# Designing a minibinder against a bacterial DUF385 protein

An arginine near the N-terminus stands out among the leucines, isoleucines and prolines of this site. The target is a bacterial DUF385 domain-containing protein, and the design is a 66-residue helical minibinder.

Target sequence: MNPWRLINPIISLLARSPLHFVISHQLLVVSFTGAKSGKQYLVPLSYHKHSSSYTCVTLRSNIWWRNLKSLPKTKIWLKGHLVDVDLTLEFKDDKNVEKTLREIVTDNRIEAFFANIKLQKDGQPIQNDLFKAAQLHTVLTFKLSS

Starting binder: MTLEELEKEHEALLEEAKEEGYGDFVENFVNFVAVAFEAFGGDLDKEKDRKKFLSDMIKAIKEILS

A model of the two together, with the target as the first chain:
Amino acid sequence: MNPWRLINPIISLLARSPLHFVISHQLLVVSFTGAKSGKQYLVPLSYHKHSSSYTCVTLRSNIWWRNLKSLPKTKIWLKGHLVDVDLTLEFKDDKNVEKTLREIVTDNRIEAFFANIKLQKDGQPIQNDLFKAAQLHTVLTFKLSS
Amino acid sequence: MTLEELEKEHEALLEEAKEEGYGDFVENFVNFVAVAFEAFGGDLDKEKDRKKFLSDMIKAIKEILS
Repeated sequence: MNPWRLINPIISLLARSPLHFVISHQLLVVSFTGAKSGKQYLVPLSYHKHSSSYTCVTLRSNIWWRNLKSLPKTKIWLKGHLVDVDLTLEFKDDKNVEKTLREIVTDNRIEAFFANIKLQKDGQPIQNDLFKAAQLHTVLTFKLSS
Repeated sequence: MTLEELEKEHEALLEEAKEEGYGDFVENFVNFVAVAFEAFGGDLDKEKDRKKFLSDMIKAIKEILS
């Protein structure tokens, strides 16, 4: 099922509100089959795009991403299109997570708030918040398959 | 509608979405919108803001389920 069928009604409703900027925010939807249930799952994530890579973060305590540990490839929905991607996960090296989080949250109030990181007036993250958040998050990097 | 009535209707619609197979996705997206709302100065502990938010989410979920 195309998850944009579900997202679009909410977007249309929000288009006339102060939250209209949320609907143009960069979202992808991860599509995967649950290892235990065999059911299809759809998980929306904000992303930071760099070249052909789409970087997302989620709480390390979440269970859903652990279904992806054994899957070097998966599918994501980008702007209503299902695409095949290579997947890498970072949840062991907190310094790598920290570097990624800094890149994602700098000058980005929505991403900073999702990660529980306060931003200084110049848009840079408070270092203590960034350090703590890095211990609590997993990075998912989706790279378009060649 | 009162805040209590809106909360009950919202919860009922979330349960209906789960029964239709949308539950996890719909709930996750509603939470995303809630976080964005607060990031831009909204206060979901404030009755006025919470009522408006729930009214909008109820309308959106009904459209999804229609």

All structures and binding effects here are model predictions, and experiments might tell a different story. Each mutant is made from the best design so far, called the template, and is compared with it.

1. N28L+V35W is predicted to bind worse than the starting design. Both replacements add nonpolar surface to the binder's second helix, but the model cannot place either design on the target with confidence. There are no reliable contacts to compare, and neither replacement can be blamed alone.

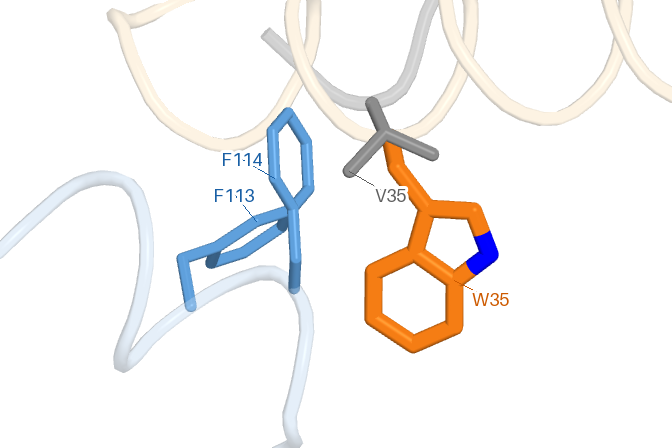
V35W is shown near target Phe113 and Phe114, with the old side chain gray, the new one orange and target residues blue. Here and below, any dashes link polar atoms that lie close in one sampled model; only those that persist from model to model count as bonds in the text.

2. With F29Y, computed binding goes down. The replacement adds a hydroxyl to an aromatic ring on helix 2. The binder's placement remains uncertain, so contacts cannot explain the drop.

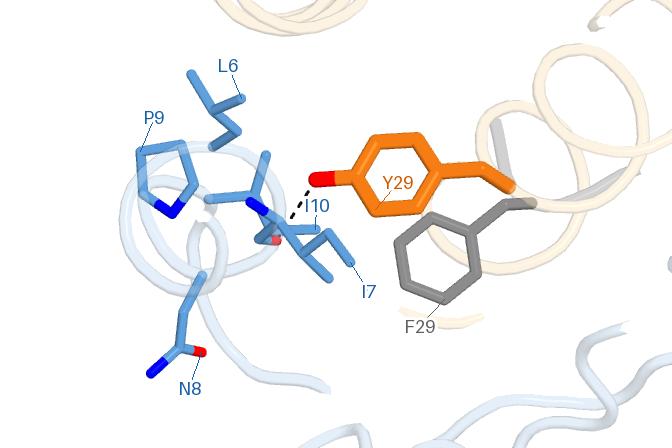
F29Y, with the old binder laid onto the new pose, beside target Leu6, Ile7, Asn8, Pro9 and Ile10.

3. E38Y is expected to be a weaker binder. A negative charge on helix 2 gives way to an aromatic ring, again without a dependable picture of the complex.

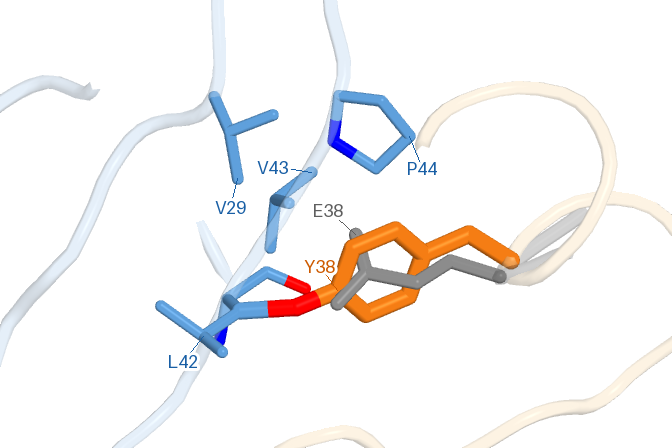
E38Y, with the old binder superimposed on the new pose, near target Val29, Leu42, Val43 and Pro44.

4. Y22I is less likely to bind, by the model. It trades a ring in the loop before helix 2 for a smaller, branched side chain. Neither version docks convincingly, leaving the cause open.

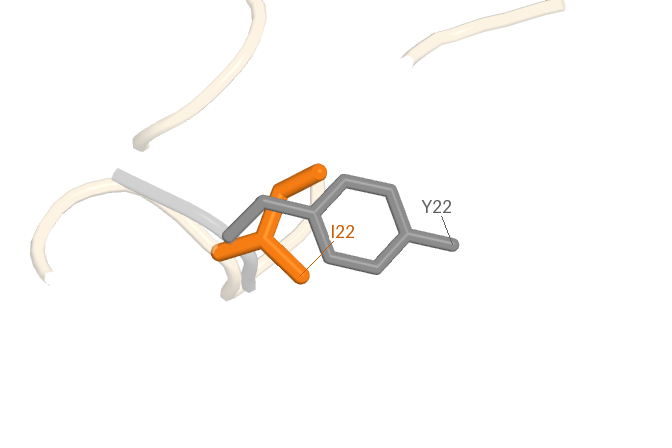
Y22I, with the old binder laid onto the new pose and no target residue close enough to draw.

5. For F29M+F37M, predicted affinity falls. Two rigid rings on helix 2 become flexible methionines, and no trustworthy interface emerges to explain the result. The starting design is still the template.

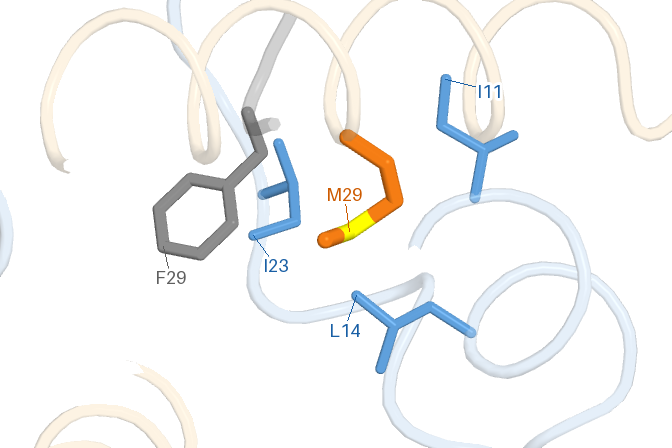
F29M, with the old binder overlaid on the new pose, near target Ile11, Leu14 and Ile23.

6. K46Q is predicted to bind far better and becomes the template. The binder now has a defined position on the target, yet its new loop residue, Gln46, makes no consistent contact there. Removing a positive charge might alter the loop's shape or the binder's electrostatics, but direct contacts do not explain the gain.

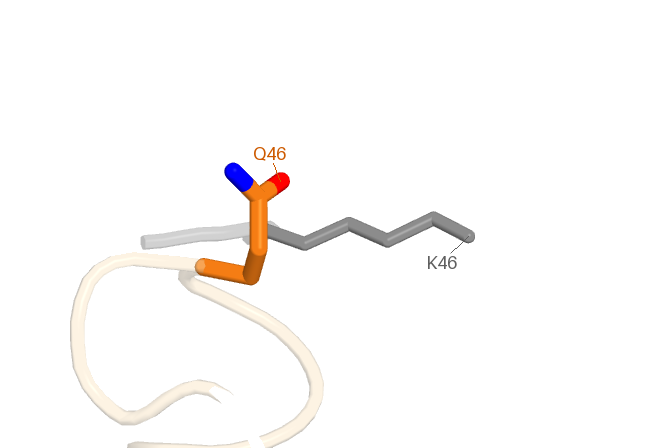
K46Q, with no target residue near enough to be drawn.

7. With Y22W, predicted affinity rises, and the replacement is kept. In the binder's loop, Tyr22 rests against target Met1, whereas Trp22 also reaches Asn2 and Arg5. The larger ring probably covers more of the target's N-terminal end. A preference for broad aromatic surface would also fit the earlier loss with isoleucine.

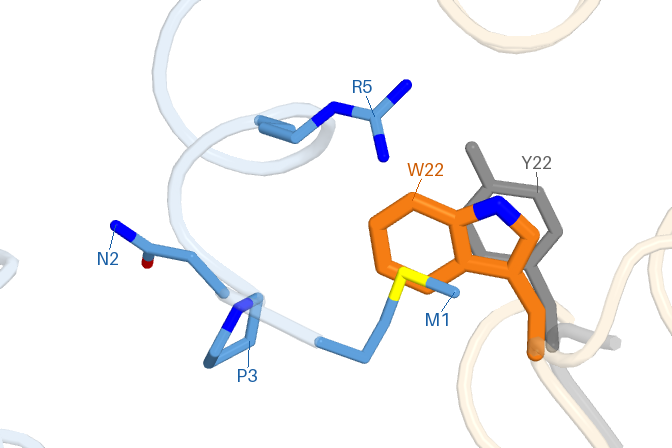
Y22W beside target Met1, Asn2, Pro3 and Arg5.

8. F40L is expected to be a stronger binder and is carried forward. On helix 2, Phe40 touches target Pro18, Leu19, Val22 and Ile110, and Leu40 retains all but Val22. Leucine may settle more easily into this nonpolar patch than a rigid ring does. Touching more residues need not mean fitting better.

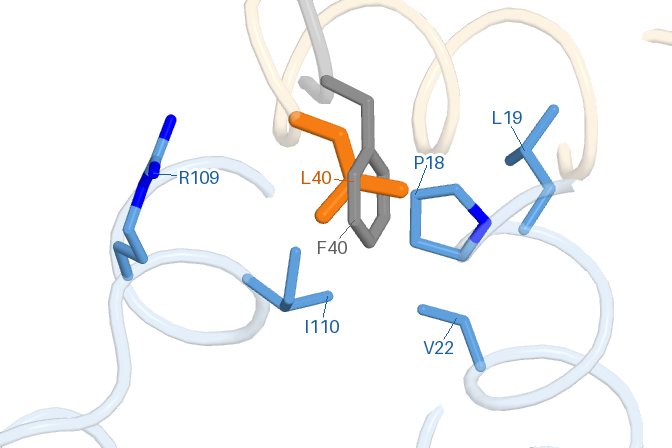
F40L among target Pro18, Leu19, Val22, Arg109 and Ile110.

9. Computed binding goes up with N28S+I64L, and both replacements enter the template. Ser28 on helix 2 lies against target Pro44, as the asparagine did. Leu64 on helix 3 preserves isoleucine's backbone hydrogen bond to target Arg5 and its packing with Arg5 and Leu6. Elsewhere, binder Trp22 gains contact with target Pro3 and Leu42. This suggests a subtle reseating of the binder, which cannot be credited to either replacement alone.

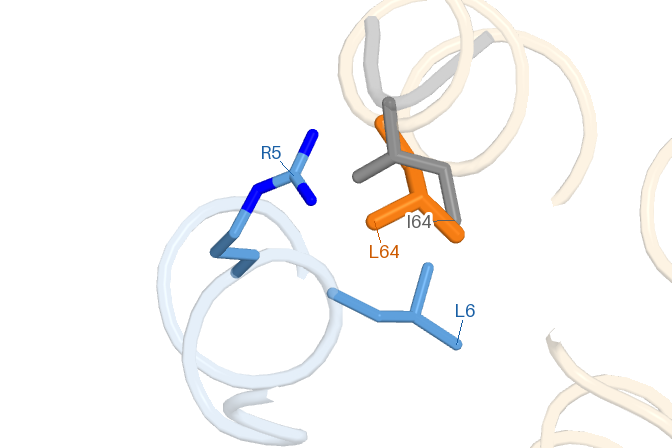
I64L next to target Arg5 and Leu6.

10. E63V leaves predicted affinity about the same, so the template is unchanged. Glutamate and valine both meet target Pro9 from helix 3, and in the mutant binder Ala60 touches that proline too. Neither this added contact nor the loss of charge brings a clear benefit.

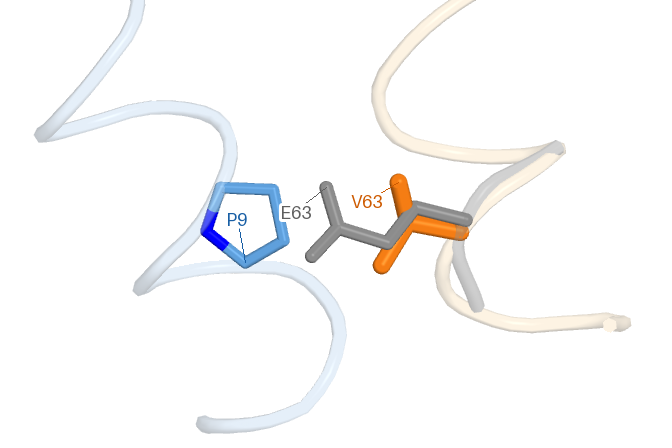
E63V beside target Pro9.

11. E63L is about as likely to bind as the template, by the model, and is not adopted. Leucine takes over glutamate's contact with target Pro9. Since charged and nonpolar side chains fare alike, position 63 probably lies at a tolerant edge of the interface.

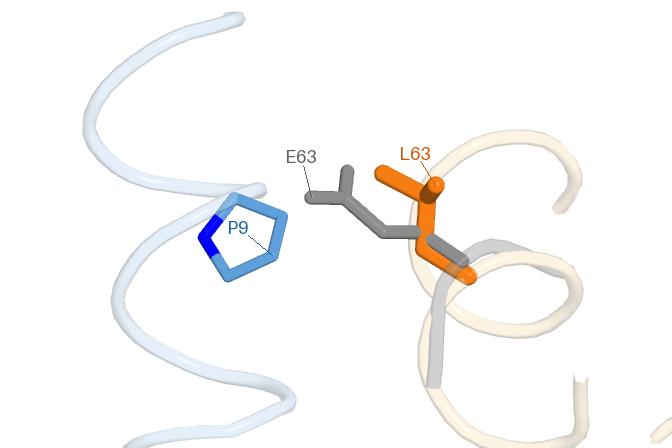
E63L next to target Pro9.

12. With L64D, predicted affinity falls sharply. Asp64 forms a salt bridge with target Arg5 and still touches Leu6, but it loses the backbone hydrogen bond and the packing with Arg5. Binder Trp22 also parts from target Leu42, and binder Glu63 from target Pro9. The charge pair apparently cannot repay the lost fit and the cost of drawing a carboxylate out of water beside a leucine.

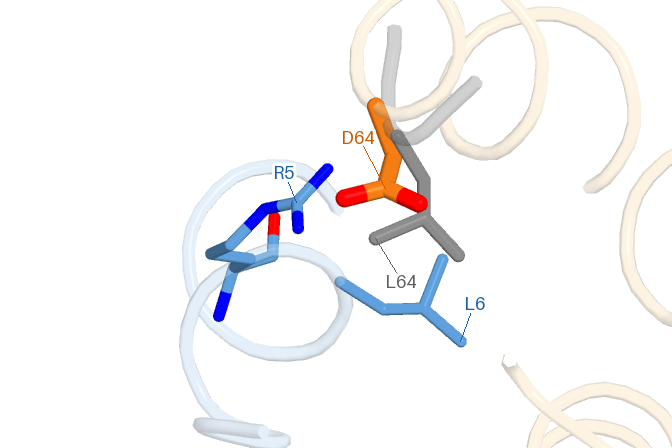
L64D with target Arg5 and Leu6.

13. L64F is predicted to bind worse, so Leu64 stays. The ring still lies against target Arg5 and Leu6, but the backbone hydrogen bond is gone. Its bulk may push the main chain out of position. Both aspartate and phenylalanine lose this bond, while isoleucine and leucine keep it, suggesting that shape matters along with nonpolar character.

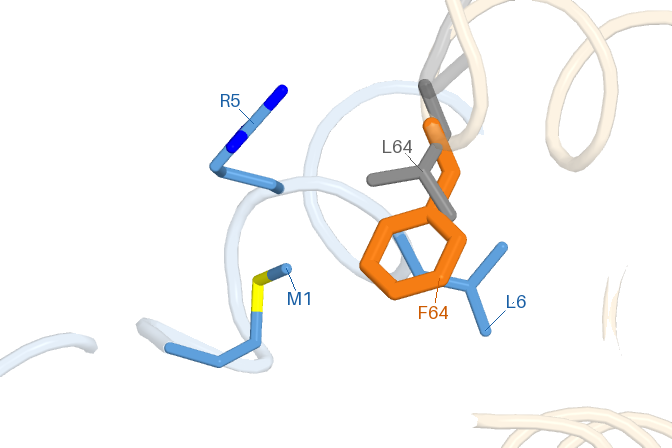
L64F near target Met1, Arg5 and Leu6.

14. E20G+F29W is far less likely to bind, by the model, and is discarded. In the template, Glu20 on helix 1 only grazes target Met1, while Phe29 nestles among target Leu6, Ile7, Ile10, Ile23 and Leu27. The mutant can no longer be placed reliably. Tryptophan may overfill that hollow, but glycine can also destabilize a helix, and the two effects are not separated here.

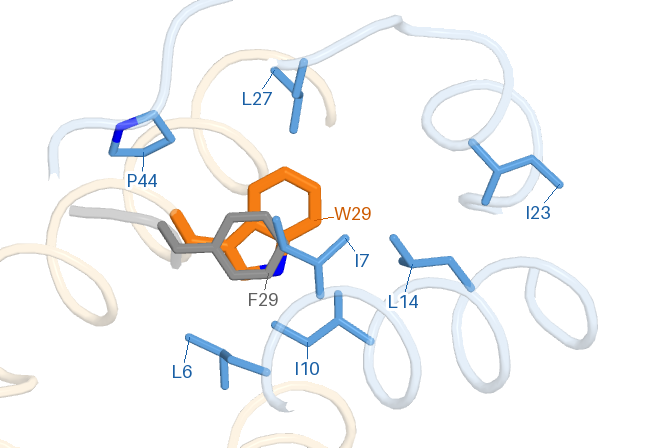
F29W amid target Leu6, Ile7, Ile10, Leu14, Ile23, Leu27 and Pro44.

15. Computed binding goes down steeply with F25L, and the template keeps its phenylalanine. From helix 2, Phe25 spans target Pro3, Leu6, Ile7, Val29, Leu42 and Pro44, whereas leucine fails to reach Ile7, Val29 and Pro44. Binder Trp22 also loses target Asn2, Pro3 and Leu42, and a new contact between binder Ala36 and target Phe114 does not compensate. The ring seems to bridge the target's first helix and its strands. The same exchange that helps at position 40 is thus costly here.

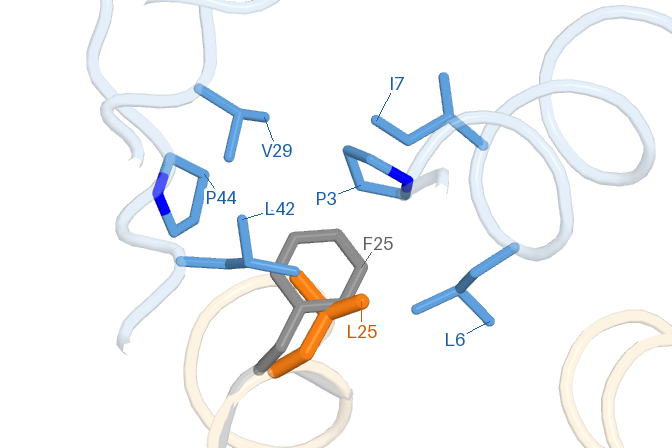
F25L among target Pro3, Leu6, Ile7, Val29, Leu42 and Pro44.

16. K59V is predicted to bind about as well as the template and is not kept. Either side chain leans on target Leu13 from helix 3. The hydrocarbon stem of lysine may already supply what this contact needs.

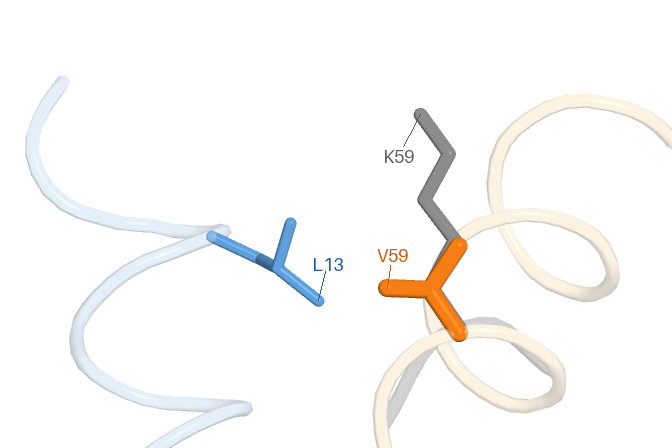
K59V beside target Leu13.

The best design overall is mutant 9, which carries Y22W+N28S+F40L+K46Q+I64L. It is predicted to bind far better than the starting design, with a confidently modelled interface.

Final binder: MTLEELEKEHEALLEEAKEEGWGDFVESFVNFVAVAFEALGGDLDQEKDRKKFLSDMIKAIKELLS

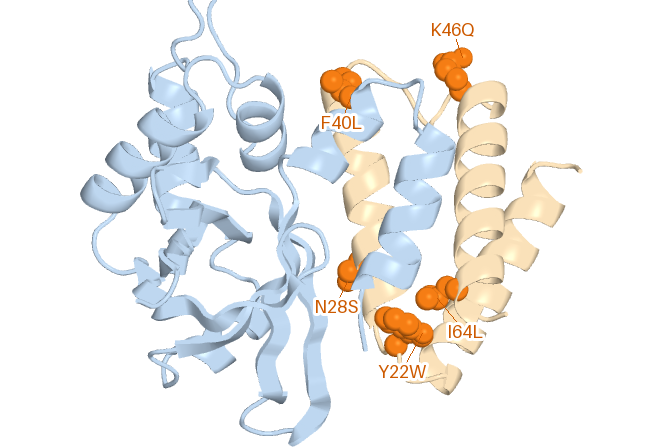
The whole final complex, with the target pale blue, the binder pale orange and side chains that differ from the start as orange spheres.

The predictions favor a binder with a broad nonpolar face centered on helix 2. Binder Phe25 links the target's first helix to its strands, Phe29 sits among target leucines and isoleucines, and the untested Phe32 reaches target Val22, Leu27, Leu45, Ser46 and Phe114. Around this core, the model prefers tryptophan at binder position 22 against the target's N-terminus, and leucine at 40 against target Pro18, Leu19 and Ile110. At 64 it favors an aliphatic side chain that preserves the backbone hydrogen bond to target Arg5. Binder Gln46 is worth keeping although its benefit is unexplained, while Ser28 is supported only together with Leu64.

The predictions argue against shrinking binder Phe25, placing an acid or a ring at 64 and, less certainly, altering Phe29. Making positions 59 and 63 more nonpolar brings no expected gain. Each nonpolar patch appears to call for a particular size and shape, and a salt bridge to the prominent arginine is not predicted to make up for losing that fit.